The target was Sensors of blue-light using FAD, from Flavobacteriaceae.

Target sequence: MNHTICYVSKLVEGYTDEDVNQIFEATQINNRRENVTGILLFGFGNFFQVLEGEKKHVESLFDIISEDTRHDNIETLIHHDIEFPIFANYSSTFNVVKSKEDLISIKKYLDFFKEKTSFSNKITRLINPFVYAP

Starting minibinder sequence: MSDFDKLAIKVANAYRLVKEYAKAGDKEGYRRAFRDFSLFVVLAILVFEISYDDPNDQTPVAVRQRAIVEYYFKIFLALQ

Predicted structure:
């Protein structure tokens, strides 16, 4: 039973690039512990994250994420069951996207993803604006 | 009113404030307004993208929404 939550949120004013890096590190550790795959990226002052895994673990992790005071204006874009996790075969673990090269690699993976669905195509399009982030 | 329409209004209002604060030389007001503008533009794009299976949907509503997101995203990139 695979579940996904996809959300966007805004970094609270006063936090820096170093704080973003710390959030990336903590997210990677926490998501690996819960066997949650997906991606986390940051652009234009916004976090974008896809969480995939067991529904119980994904929802529990999202509750923790929602309580983190380093970001606000959390908007859930996708919250439903999925048949095939998109990012499980990209990496065996959760992925933080630190560079344009990382993002290009993910886009290439998604373009050749064998289990194409309306959902996986939407994820591909949702990532695209962040290619233009400085 | 649709979720997209609500966001489009927020985008337009945030952009208006960006312009007003820029003209006034109010750096703090500009920073706050631009932060809101960036959030609402990204959200409008994302709401548009999840609303349509075909990104080239030619229904009048989809055509209008696509034009709005393209217009504001271009402005947003220029202001970066």
């Amino acid at each position: 039973m695979n579940h996904t939550i996809c959300y966007v949120s805004k970094l609270v004013e006063g936090y820096t690039d170093e704080d973003v890096n710390q959030i990336f590190e903590a997210t990677q550790i926490n998501n690996r512990r819960e066997n949650v795959t997906g991606i986390l990226l940051f652009g234009f002052g916004n976090f974008f994250q896809v969480l995939e895994g067991e529904k119980k673990h994904v929802e529990s992790l999202f509750d923790i994420i929602s309580e983190d005071t380093r970001h606000d204006n959390i908007e859930t874009l996708i919250h439903h069951d999925i048949e095939f996790p998109i990012f499980a075969n990209y990496s065996s673990t959760f992925n933080v996207v630190k560079s344009k090269e990382d993002l290009i690699s993910i886009k290439k993976y998604l373009d050749f993803f064998k289990e194409k669905t309306s959902f996986s195509n939407k994820i591909t399009r949702l990532i695209n604006p962040f290619v233009y982030a400085p | 009113m649709s979720d997209f329409d609500k966001l489009a209004i927020k985008v337009a209002n945030a952009y208006r404030l960006v312009k007003e604060y820029a003209k006034a030389g109010d750096k703090e007001g500009y920073r706050r307004a631009f932060r809101d503008f960036s959030l609402f533009v990204v959200l409008a794009i994302l709401v548009f993208e999840i609303s349509y299976d075909d990104p080239n949907d030619q229904t009048p509503v989809a055509v209008r929404q696509r034009a709005i997101v393209e217009y504001y995203f271009k402005i947003f990139l220029a202001l970066q």

All structures and binding outcomes here were predictions, with no experimental measurements behind them.

In round 1, once L46V was made, the predicted interaction with the target was undermined. In the starting design, which remained the template, Leu46 on helix 2 rested against the target's Val8 and Leu126. The valine variant could not be placed reliably, perhaps because its shorter side chain fell short of this hydrophobic patch.

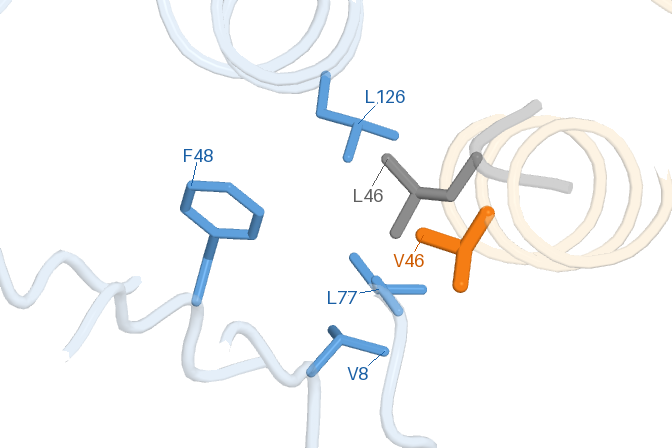
L46V, with the old side chain gray, the new one orange, and target residues Val8, Phe48, Leu77 and Leu126 blue. Dashes in these pictures mark polar contacts in a single prediction; the discussion ignores those that don't recur across predictions.

The L39A variant of round 2 was predicted to bind far more avidly than the template. Leu39, on binder helix 2, had only grazed the target's Lys10 and Asn46, whereas Ala39 packed against Lys10 and made a backbone hydrogen bond to Asn46. The binder's Arg32 and Asp36 also reached the target's Glu13 and Lys10, although some packing on its Arg125 and Tyr132 was lost. The smaller side chain probably let the helix settle closer. This variant became the template.

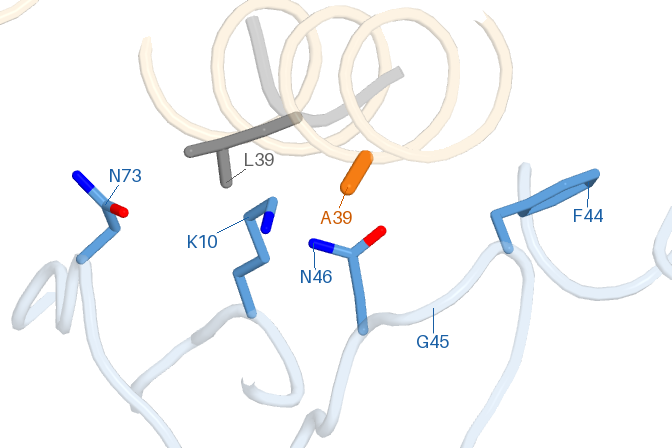
L39A beside target residues Lys10, Phe44, Gly45, Asn46 and Asn73.

Round 3 evaluated A39T/I50F, and the result was a far looser predicted binder than the template. Binder Ala39 had sat against the target's Lys10 and Asn46, and Ile50, further along helix 2, against its Leu77, Ile78 and Lys122. No dependable complex emerged. Either larger side chain could have crowded the interface, but their effects could not be separated.

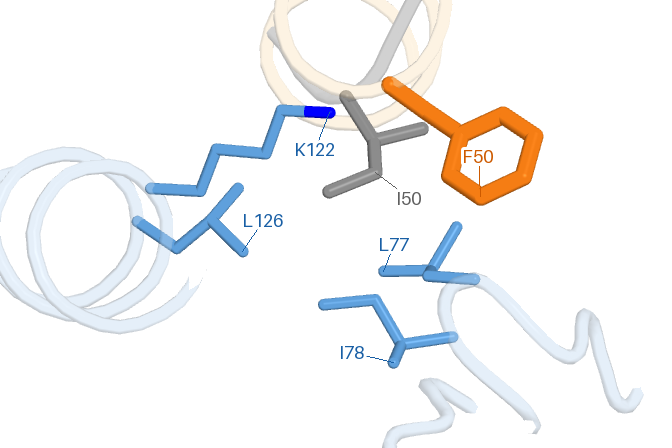
I50F beside target residues Leu77, Ile78, Lys122 and Leu126.

With S38Y in round 4, the modelled interaction was severely undermined. Ser38 on binder helix 2 had hydrogen-bonded to the backbone of the target's Phe44. The variant's position on the target was uncertain, and a plausible reading was that a tyrosine ring could not fit where the small hydroxyl had.

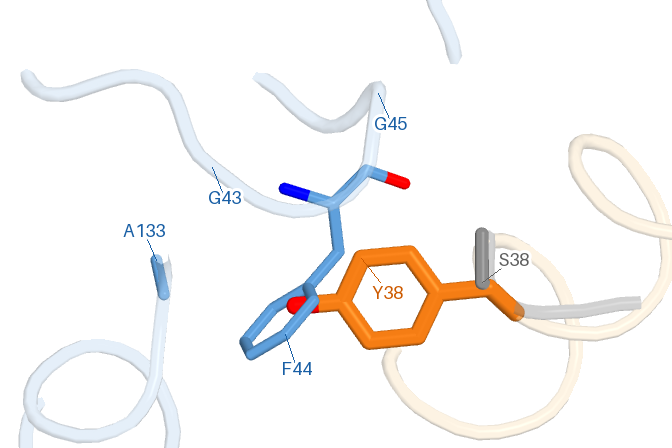
S38Y, laid onto the earlier design's pose, with target residues Gly43, Phe44, Gly45 and Ala133.

In round 5, the K10Y variant was expected to bind far less avidly than the template. The binder's own Lys10, on helix 1, had merely brushed the target's Asn73, and tyrosine found no lasting partner. Binder Asp36, Ser38 and Leu46 lost their respective contacts with the target's Lys10, Phe44 and Phe48. This suggested a shifted binder, though the local contacts did not explain why.

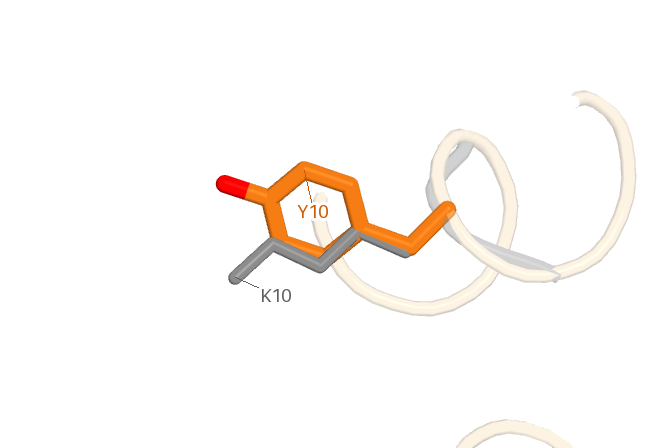
K10Y, with the old binder laid onto the new pose and no target residue close enough to draw.

Round 6 tested V42F, which gave a looser binder than the template in the prediction. Val42 on binder helix 2 had touched the target's Phe44, Asn46 and Phe130, and phenylalanine kept these and added Pro129. However, binder Ser38 lost its hydrogen bond and Leu46 parted from the target's Phe48, so the ring may have gained its contact by displacing its neighbours.

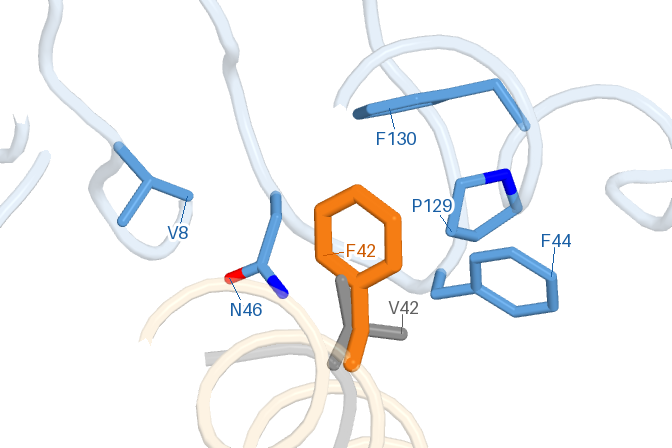
V42F among target residues Val8, Phe44, Asn46, Pro129 and Phe130.

Once R35A was made in round 7, the computed interaction was greatly weakened. Arg35 on binder helix 2 had formed a salt bridge with the target's Glu13, and the alanine variant gave no trustworthy binding arrangement. The charge pair appeared to be an important anchor in this template.

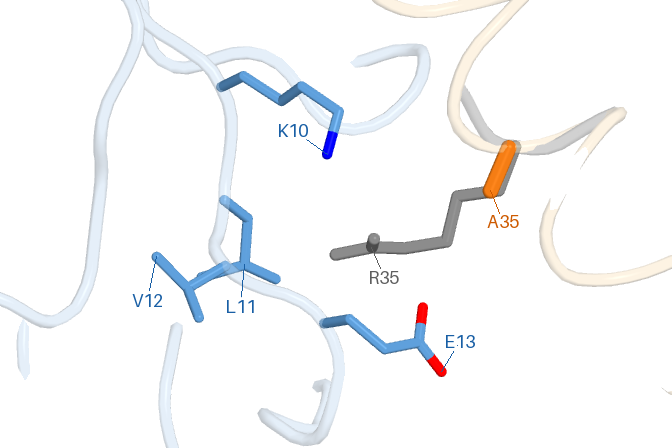
R35A, laid onto the earlier design's pose, with target residues Lys10, Leu11, Val12 and Glu13.

The R35M variant of round 8 was predicted to bind less avidly than the template. Methionine replaced the salt bridge to the target's Glu13 with no stable contact, and binder Ser38 lost its hydrogen bond. The penalty was milder than with alanine, suggesting that a long neutral side chain could stand in for arginine only in part.

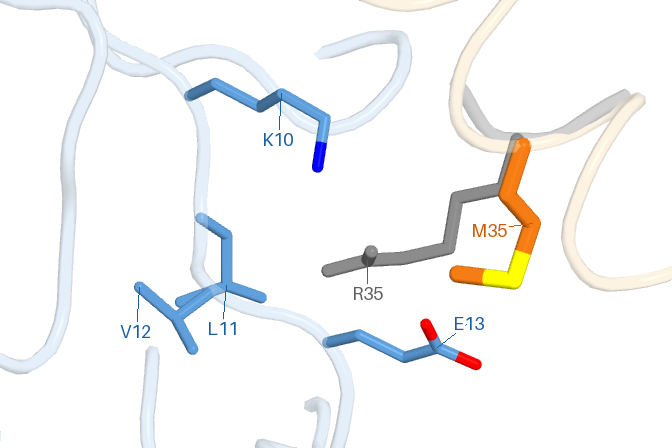
R35M near target residues Lys10, Leu11, Val12 and Glu13.

Round 9 examined L46F, and the modelled binder was far looser than the template. Phenylalanine met the same target residues that Leu46 now did: Val8, Phe48, Leu77, Leu126 and Phe130. Binder Glu49 gained packing, but Arg32, Asp36 and Ser38, earlier in the helix, all lost contacts. The extra bulk may have levered that end away.

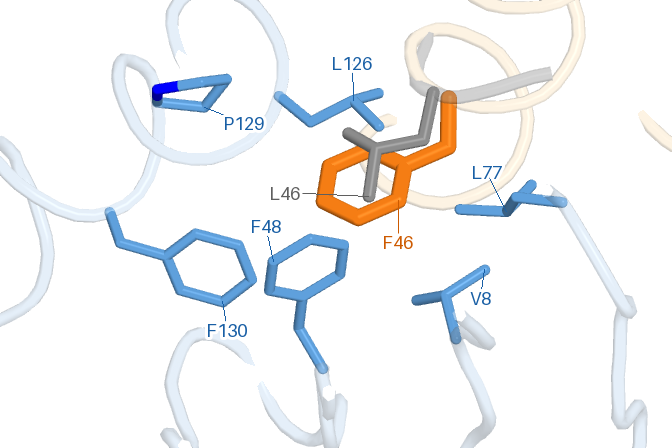
L46F among target residues Val8, Phe48, Leu77, Leu126, Pro129 and Phe130.

After L46Y in round 10, the predicted interaction was badly undermined. The hydrophobic contacts of binder Leu46 gave way to a complex that could not be modelled with confidence. Tyrosine presumably added the cost of burying a hydroxyl to that of fitting a ring.

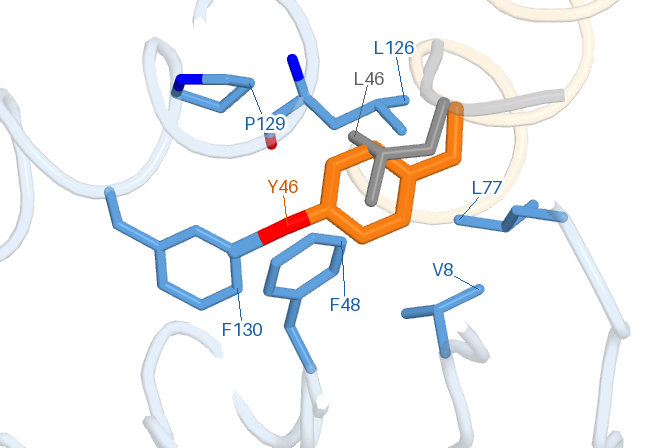
L46Y with target residues Val8, Phe48, Leu77, Leu126, Pro129 and Phe130.

In round 11, the L7G/L46F variant was expected to bind less avidly than the template. Glycine removed the packing of Leu7, on binder helix 1, against the target's Glu75. Compared with leucine, binder Phe46 lost the target's Phe130 and picked up its Tyr7, Glu75 and Thr76. The setback was smaller than with L46F alone, so trimming position 7 may have let the ring seat differently.

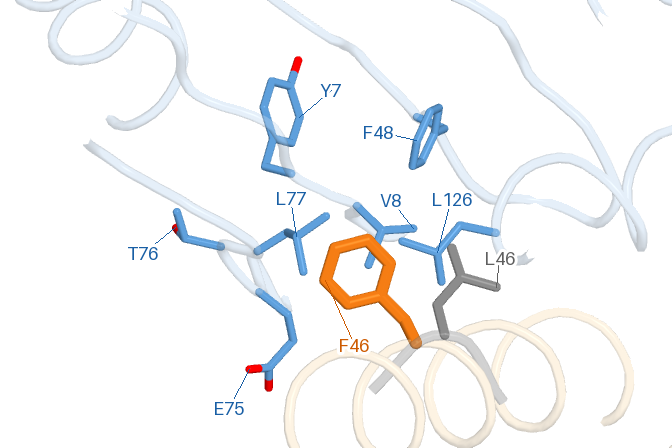
L46F among target residues Tyr7, Val8, Phe48, Glu75, Thr76, Leu77 and Leu126.

Round 12 evaluated Y52M, and the result was about as tight a predicted binder as the template. This binder loop residue hydrogen-bonded to the target's Arg125 through its backbone both before and after, which probably explained why the side chain mattered little. Binder Asp36 lost its packing on the target's Lys10, and the substitution was not kept.

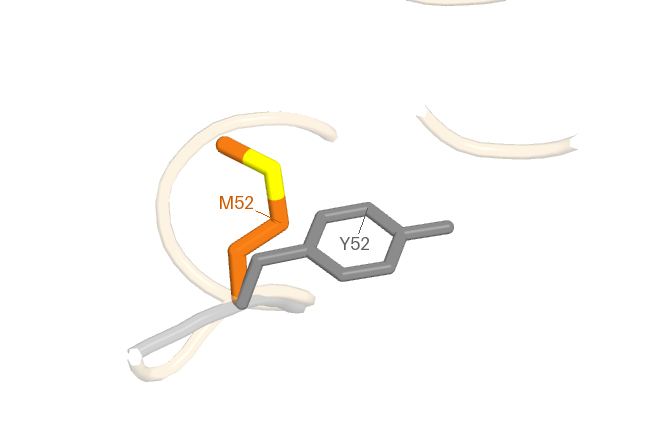
Y52M, with no target residue near enough to draw.

With L7R in round 13, the computed interaction was preserved at about the template's level. Binder position 7 exchanged packing on the target's Glu75 for a salt bridge, and binder Asp3 no longer sat near that like charge. Exposed salt bridges often repay little more than the cost of shedding water, which may have applied here. Leu7 stayed.

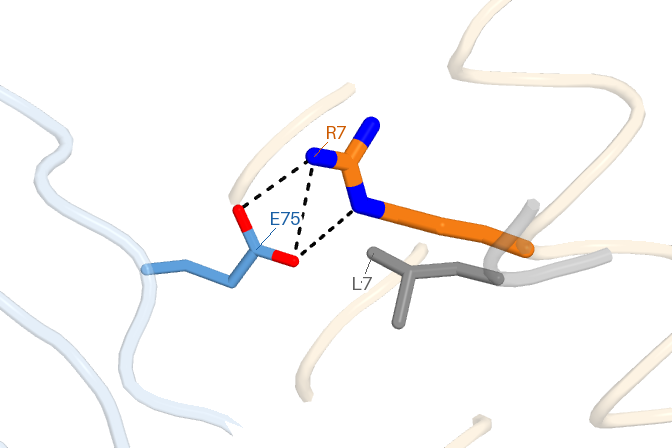
L7R beside target residue Glu75.

The S38L variant of round 14 was predicted to bind far less avidly than the template. Leucine leaned on the target's Phe44 in place of serine's hydrogen bond, while binder Asp36, Leu43 and Leu46 lost the target's Lys10, Ser9 and Phe48, respectively. As with tyrosine, bulk here seemed to hold helix 2 out of position.

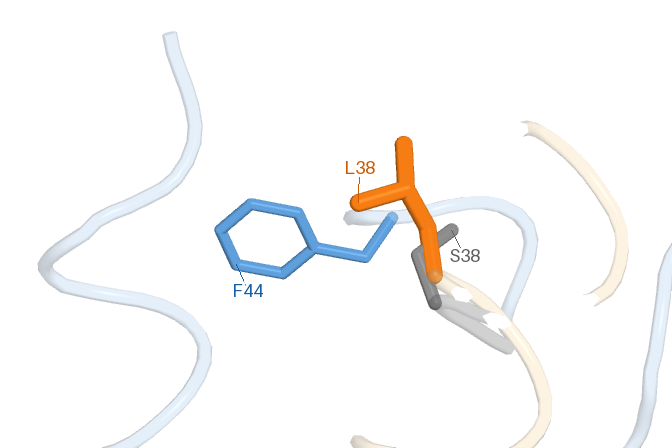
L38 and the serine it replaced in S38L, beside target residue Phe44.

Round 15 tested L43Q, which gave a far tighter modelled binder than the template. Leu43 on binder helix 2 had lain against the target's Val8 and Ser9. Glutamine kept the Val8 contact and hydrogen-bonded to the target's Asn46 and the backbone of its Asn73, apparently satisfying polar groups that leucine could not. A few contacts disappeared, including the hydrogen bond from binder Ser38, while binder Glu49 regained packing on the target's Arg125. This variant became the template.

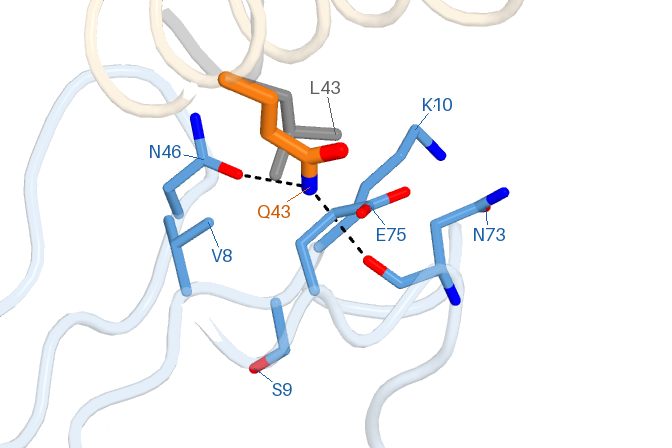
L43Q among target residues Val8, Ser9, Lys10, Asn46, Asn73 and Glu75.

Once I50A/F76L was made in round 16, the predicted interaction was strengthened. Binder Ile50 had touched the target's Leu77 and Leu126; alanine kept Leu77 and made a backbone hydrogen bond to the target's Lys122. On binder helix 3, Leu76 met the target's Phe44 as phenylalanine had. Binder Ser38, Val47 and Asp53 gained packing on the target's Phe44, Glu75 and Ser118, respectively. A closer fit seemed likely, though neither substitution could be credited alone. Both entered the template.

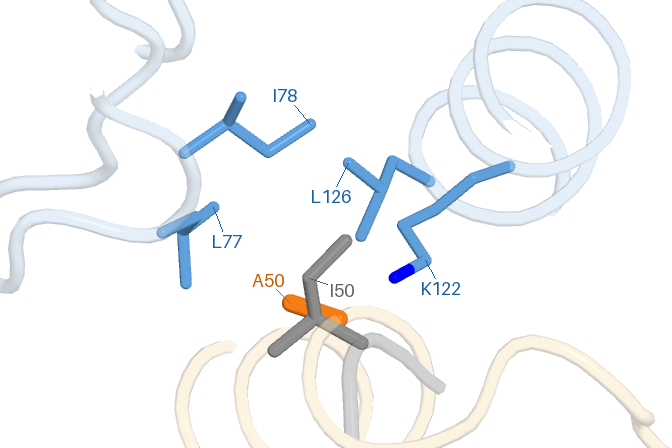
I50A beside target residues Leu77, Ile78, Lys122 and Leu126.

In round 17, the R35A variant was expected to bind about as well as the updated template. Binder Arg35 had packed and formed a salt bridge with the target's Glu13 and hydrogen-bonded to the backbones of its Leu11 and Val12, but also lay near its positively charged Lys10. Alanine retained none of this, and binder Ser38 lost its packing. In contrast to round 7, the improved interface may have made the anchor dispensable, perhaps helped by relief of the repulsion. The substitution was not carried forward.

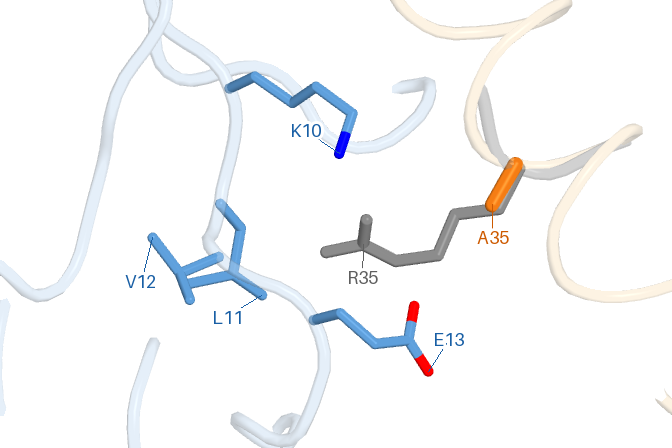
R35A near target residues Lys10, Leu11, Val12 and Glu13.

The best design overall was the round 16 template, L39A/L43Q/I50A/F76L, which ranked far above the start in predicted binding and had a confidently modelled interface.

Final sequence: MSDFDKLAIKVANAYRLVKEYAKAGDKEGYRRAFRDFSAFVVQAILVFEASYDDPNDQTPVAVRQRAIVEYYFKILLALQ

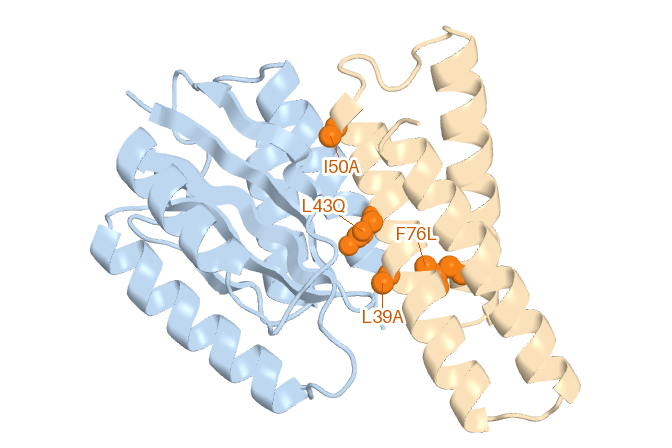
The whole final complex, with the target pale blue, the binder pale orange and the side chains that differ from the start as orange spheres.

The predictions favored an interface carried by binder helix 2, with Leu46 on the target's hydrophobic patch of Val8, Phe48, Leu77, Leu126 and Phe130, and binder Val42 against its Phe44 and Phe130. Around these, they favored small residues at binder positions 38 and 39, a hydrogen-bonding glutamine at 43, and Ala50 together with Leu76. Complementary charges lined the edges: binder Arg31 and Arg35 faced the target's Glu13, while binder Asp36, Glu49 and Asp53 faced its Lys10, Arg125 and Lys122, respectively. Binder Arg35 mattered in an earlier template but was replaceable in the best one, and positions 7 and 52 tolerated arginine and methionine, respectively. The predictions disfavored bulky residues at binder positions 38, 39 and 42, valine or an aromatic ring at 46, tyrosine at 10, and the A39T/I50F pair. Against this target, side chains sized to let the whole helix sit close fared better than larger ones that added only local contact.